# Nanobody variants against pyocin activator protein PrtN

The target is pyocin activator protein PrtN from Rhodobacterales.

Target sequence: MDTTELLLKHYGFRPYIPLAEAGSLWGHTEKTMKDKIDSGEIRLPYFTSDGKQKSVKLVRVANIATILDQRSAEADREFAKLWS

Starting nanobody, numbered sequentially along the chain: QVQLQESGGGLVQAGGSLRLSCAASGRDISLLTIGWFRQAPGKEREFVAAIEWLLGSTKYVDSVKGRFTISRDNSKNTVYLEMNSLKPEDTAVYYCGAAHLFAPDIASPDEYVYWGQGTQVTVSS

All structures here, and all verdicts on whether binding rises, falls or holds, are computed rather than measured.

## 1. L55D and F102R

In the binder's CDR2, Leu55 rests against target Thr3 and Leu68. In CDR3, Phe102 lies among target Leu25, Trp26, Ile64, Ile67, Leu68 and Arg71. Per the model, replacing both probably lowers affinity sharply. The variant has no reliable placement on the target. Putting charges against largely hydrophobic surfaces is a likely cause, though the two replacements cannot be judged separately.

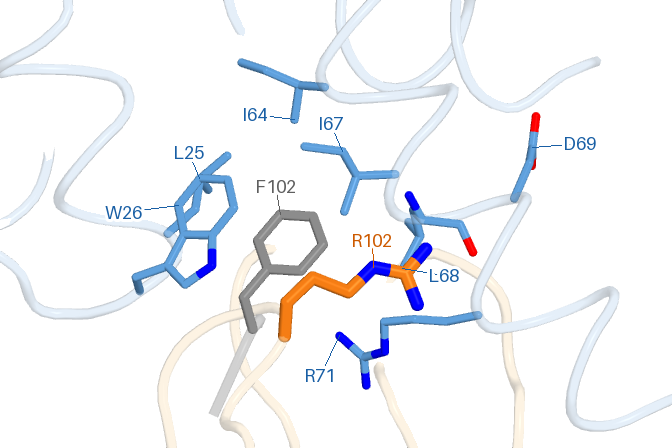
F102R laid onto the earlier design's pose near target Leu25, Trp26, Ile64 and Ile67, with the old side chain gray, the new one orange and target residues blue. These views use one predicted model apiece and draw its polar contacts as dashes; a bond that most other predictions lack is treated as absent in the text.

## 2. L31A and E52D

Binder Leu31, in CDR1, touches target His10 and Leu25, while Glu52, in CDR2, leans on target Leu68. The predicted outcome for engagement of the target is a large loss. No dependable complex emerges. Both replacements shorten a contacting side chain, so either or both may leave a gap.

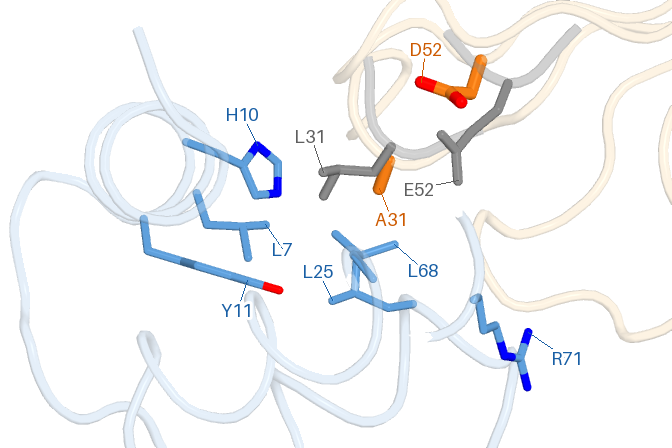
L31A and E52D with target His10, Leu25 and Leu68.

## 3. H100G

Binder His100, in CDR3, hydrogen-bonds to the backbone of target Ser24 and lies against Trp26 and Gly27. With this variant, binding is expected to fall far below that of the incumbent, still the starting design. The binding geometry becomes uncertain. Glycine has no side chain to make those contacts, and its flexibility may also loosen the loop.

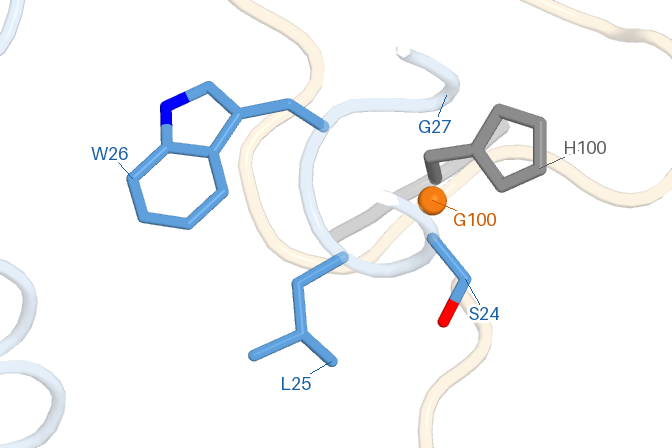
H100G beside target Ser24, Trp26 and Gly27.

## 4. L31Y and F102Y

Binder Leu31 contacts target His10 and Leu25, and Phe102 occupies the pocket lined by target Trp26, Ile64 and Ile67. Per the model, the pair of tyrosines probably reduces affinity greatly. The variant finds no convincing pose. Extra bulk at 31 or a buried hydroxyl at 102 could be responsible.

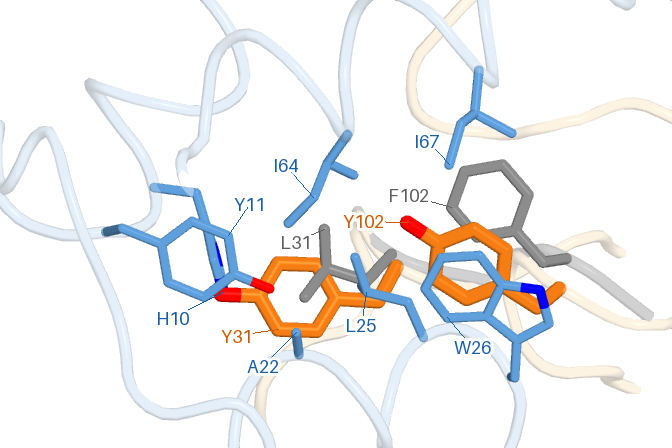
F102Y and L31Y laid onto the earlier design's pose, near target His10, Leu25, Trp26 and Ile64.

## 5. L55V and L101G

Binder Leu55 meets target Thr3 and Leu68. Leu101, in CDR3, contacts target Leu25 and Leu68, and its backbone hydrogen-bonds to Leu25 and Arg71. The computed outcome is a severe loss of engagement. The complex cannot be modelled with confidence. Both replacements withdraw hydrophobic surface from around target Leu68, which plausibly undermines the fit.

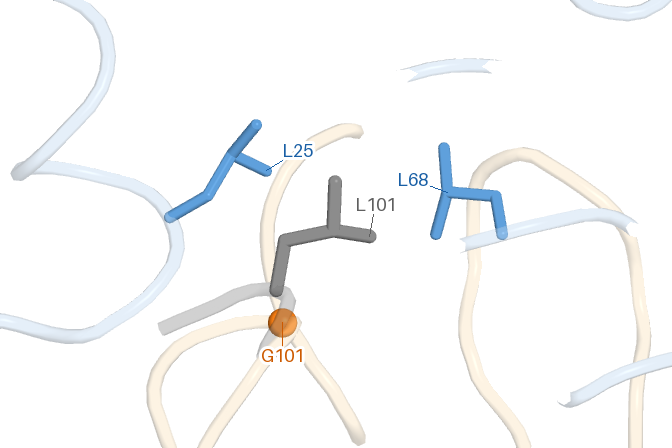
L101G next to target Leu25 and Leu68.

## 6. L55P

This variant changes only binder Leu55, the neighbour of target Thr3 and Leu68. Binding is expected to decrease relative to the incumbent. The predicted pose is too uncertain to read contacts from. Proline lacks leucine's reach and constrains the backbone, so it may both thin the contact and distort CDR2.

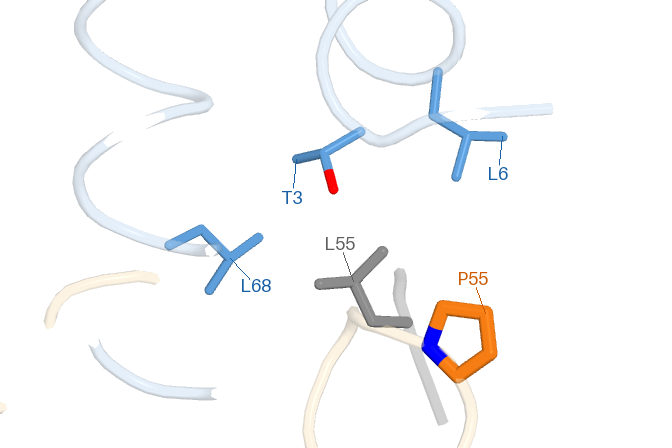
L55P laid onto the earlier design's pose beside target Thr3, Leu6 and Leu68.

## 7. E52M and S57K

In the binder's CDR2, Glu52 touches target Leu68, and Ser57 has no stable partner. Per the model, the two replacements probably boost affinity, and the variant becomes the incumbent. Met52 keeps the Leu68 contact, while Lys57 adds a hydrogen bond to target Ser72 and a salt bridge with Asp76. A nonpolar neighbour should suit leucine better than a carboxylate does, and lysine reaches farther than serine. Either could account for the gain.

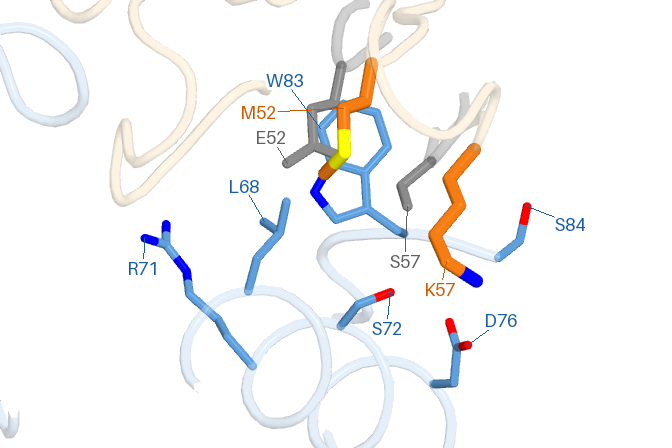
S57K and E52M with target Leu68, Ser72 and Asp76.

## 8. L54F and I106L

Binder Leu54, in CDR2, sits against target Leu6 and Leu7, while Ile106, in CDR3, makes no lasting contact. The predicted outcome for engagement is a loss. Phe54 keeps both leucines and also reaches target Leu68, and Leu106 stays out of contact. However, binder Leu55 loses target Thr3, and binder Asp28 loses a hydrogen bond to target His10. The larger ring may displace its neighbours, although its effect is not isolated.

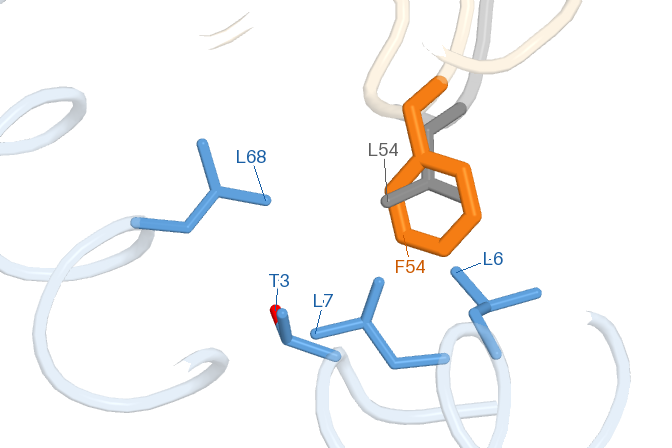
L54F among target Thr3, Leu6, Leu7 and Leu68.

## 9. A50W, I51F and T58D

Binder Ala50, Ile51 and Thr58 all belong to CDR2, and none consistently touches the target. Binding is expected to stay about level with the incumbent, which is retained. The new side chains also lack steady partners. Elsewhere, binder Lys57 gains a hydrogen bond to the backbone of target Ser72 and binder Lys59 pairs with target Asp76, while binder Leu101 loses its packing against target Leu25. These shifts may offset one another.

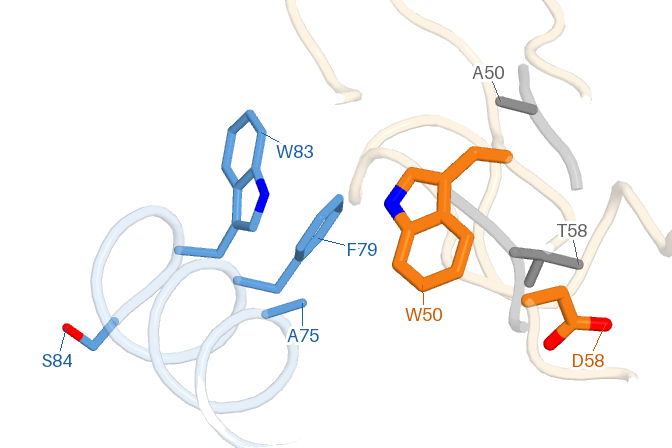
A50W and T58D with target Ala75, Phe79 and Trp83.

## 10. L101Y

Binder Leu101 nestles against target Leu25 and Leu68 and shares a backbone hydrogen bond with Leu25. Per the model, tyrosine here probably lowers affinity drastically. No trustworthy pose remains. The long, rigid ring is likely too large for this space and could pull the backbone away from its partner.

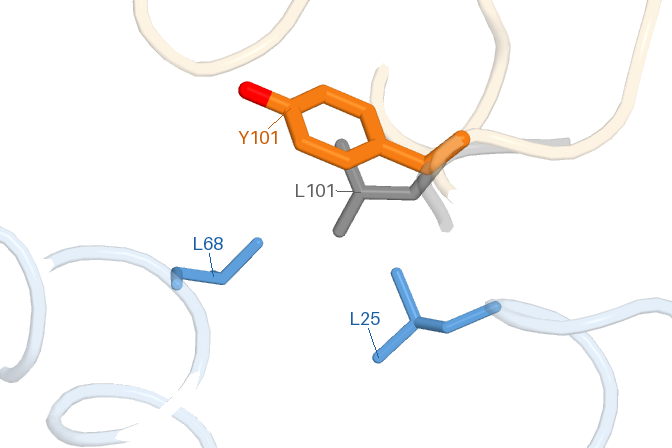
L101Y beside target Leu25 and Leu68.

## 11. M52E, K57S and P104A

Binder Met52 contacts target Leu68, Lys57 bonds to target Ser72 and Asp76, and Pro104, in CDR3, grazes target Arg71. The computed outcome for engagement is a loss. Glu52 only brushes Leu68, Ser57 loses both polar links, and Ala104 remains marginal at Arg71. The hydrogen bond from binder Asp28 to target His10 also disappears. Undoing the replacements from variant 7 is the likeliest explanation, though P104A may contribute.

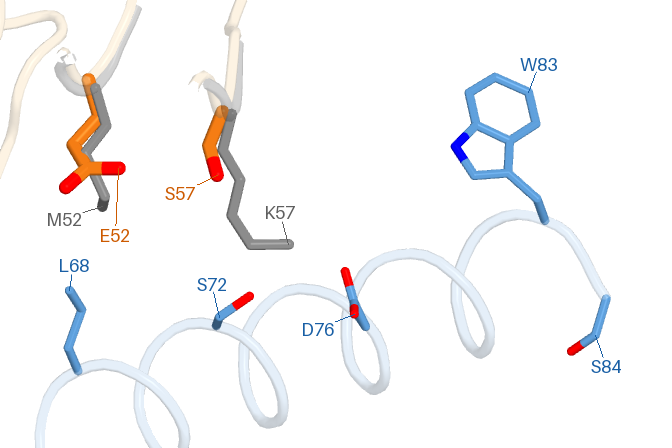
K57S and M52E with target Leu68, Ser72 and Asp76.

## 12. D105G

Binder Asp105, in CDR3, has no regular contact with the target. With glycine there, binding is expected to stay roughly level, and the incumbent stands. Gly105 skims target Leu82, and binder Lys57 loses its salt bridge with target Asp76. That suggests the salt bridge is not essential by itself.

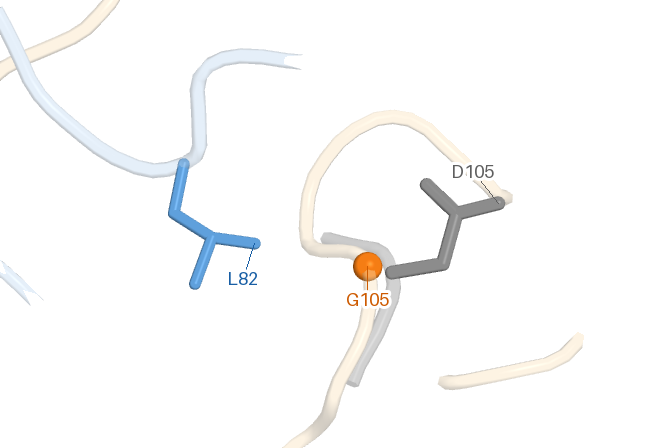
D105G near target Leu82.

## 13. S30L, H100G and V113L

Binder Ser30, in CDR1, lightly touches target His10. His100 engages target Ser24, Trp26 and Gly27, while Val113, in CDR3, has no steady contact. Per the model, this combination probably cuts affinity steeply. The binder's placement is unresolved. H100G alone did the same to the starting design, so it could explain the result, and little can be learned about the other two replacements.

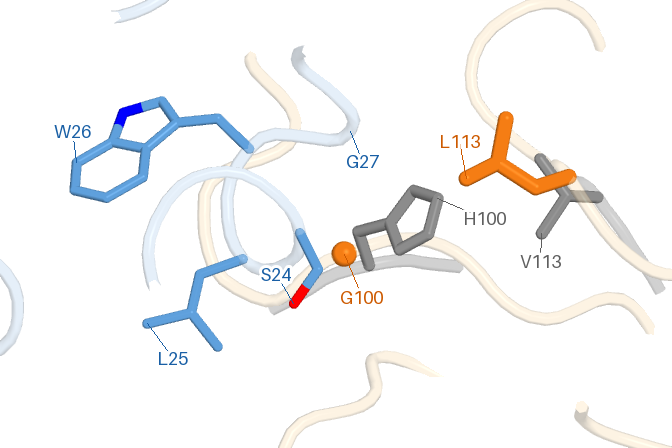
H100G and V113L with target Ser24, Trp26 and Gly27.

## 14. K59M

In the incumbent, binder Lys59 of CDR2 has no persistent partner on the target. The predicted outcome for engagement is essentially no change, and the replacement is not kept. Met59 makes no steady contact either, so removing the charge appears to cost little and gain little.

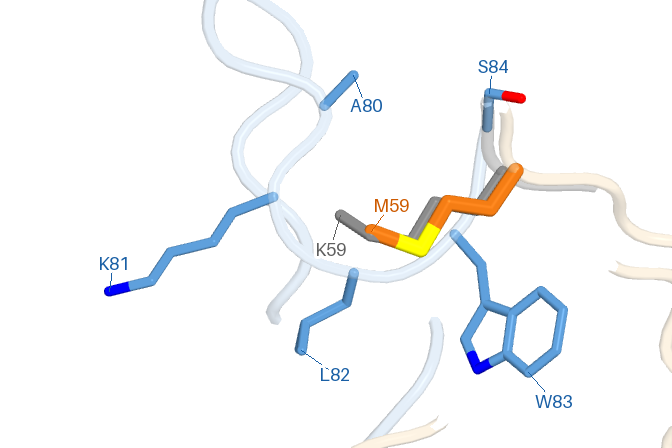
K59M near target Leu82 and Trp83.

## 15. L54I and L101I

Binder Leu54 contacts target Leu6 and Leu7. Leu101 contacts target Leu25 and Leu68, with a backbone hydrogen bond to Leu25. Binding of this variant is expected to decrease relative to the incumbent. Both isoleucines keep the same hydrophobic partners, but the hydrogen bond at 101 is gone. Branching closer to the backbone may disturb that geometry, though L54I could share responsibility.

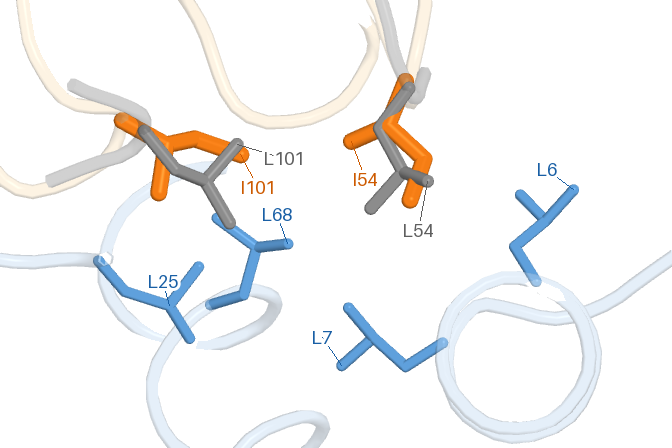
L54I and L101I with target Leu6, Leu7, Leu25 and Leu68.

## 16. S30E, T58L and K59M

Binder Ser30 makes only glancing contact with target His10, and Thr58 and Lys59 have no steady partners. Per the model, these replacements probably raise affinity, and all three enter the incumbent. Glu30 hydrogen-bonds to His10 and lies against it, Leu58 stays out of contact, and Met59 brushes target Trp83. Since K59M alone was neutral, the longer reach of glutamate is the most plausible source of the gain, although no variant isolates it.

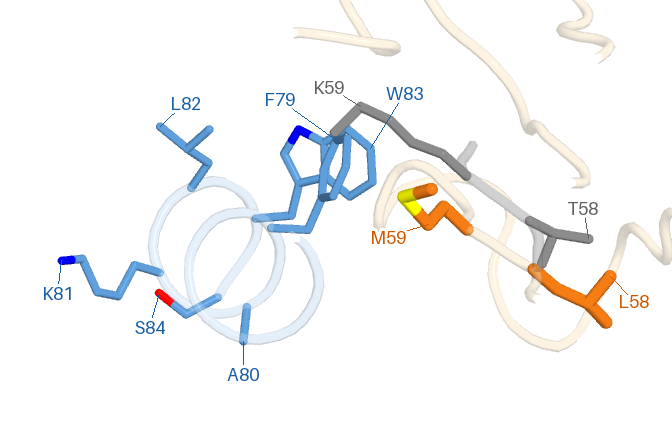
K59M and T58L near target Phe79, Leu82 and Trp83.

## 17. F102M

Binder Phe102 contacts target Leu25, Trp26, Ile64, Ile67, Leu68 and Arg71, and its backbone hydrogen-bonds to Leu25 and Arg71. The predicted outcome for engagement is a large improvement, and the replacement is kept. Met102 retains these interactions except for the Ile64 contact and the hydrogen bond to Arg71. Binder framework residue Phe47 now meets target Phe79, while binder Asp28 and Met52 lose their packing against target His10 and Leu68, respectively.

These contacts do not fully explain so large a gain. A flexible, nonpolar side chain may fit the pocket more easily than a rigid ring and let the binder settle toward target Phe79.

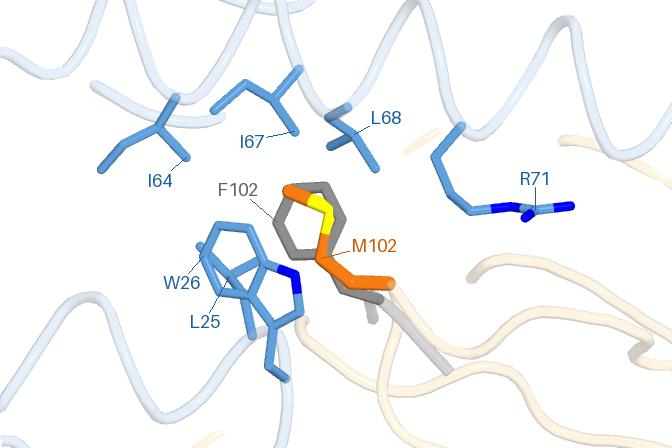
F102M among target Leu25, Trp26, Ile64, Ile67, Leu68 and Arg71.

## The resulting design

Variant 17 is the best design overall. It carries S30E, E52M, S57K, T58L, K59M and F102M, has a confidently modelled interface, and is predicted to bind far better than the starting nanobody.

Final sequence: QVQLQESGGGLVQAGGSLRLSCAASGRDIELLTIGWFRQAPGKEREFVAAIMWLLGKLMYVDSVKGRFTISRDNSKNTVYLEMNSLKPEDTAVYYCGAAHLMAPDIASPDEYVYWGQGTQVTVSS

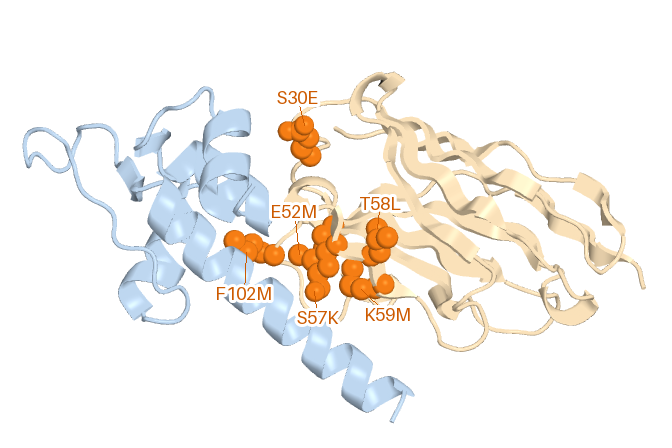
The whole final complex, with the target pale blue, the binder pale orange and side chains that differ from the start as orange spheres.

## What this target wants from a binder

The predictions favor a CDR3 anchored on target Ser24 to Gly27 and the hydrophobic surface around Leu68. That means keeping binder His100 for its hydrogen bond, leucine at 101, and flexible, nonpolar methionine at 102, with the backbones of 101 and 102 bonded to target Leu25. Binder Leu31, Leu54 and Leu55 extend the hydrophobic contact across target Thr3, Leu6, Leu7, His10, Leu25 and Leu68.

Around this core, the favored designs have long side chains that reach further partners: binder Glu30 to target His10, Lys57 to target Ser72 and Asp76, and Met52, which ends up against target Ser72. Each arrived with other replacements, so its individual worth is uncertain. In the final model, binder Phe47, Met59 and Ile106 also gather on target Phe79 and binder Asp62 touches target Trp83, although no variant tests these contacts directly.

The predictions argue against glycine at binder position 100, tyrosine at 101 and proline at 55, each tested alone. Combined replacements also caution against charges at 55 and 102, tyrosine at 102, shrinking or enlarging the leucines at 31 and 54, shortening those at 55 and 101, and isoleucine at 54 and 101. In the core, nonpolar character alone seems insufficient: the predictions favor side chains whose shape also leaves the backbone hydrogen bonds to target Leu25 intact.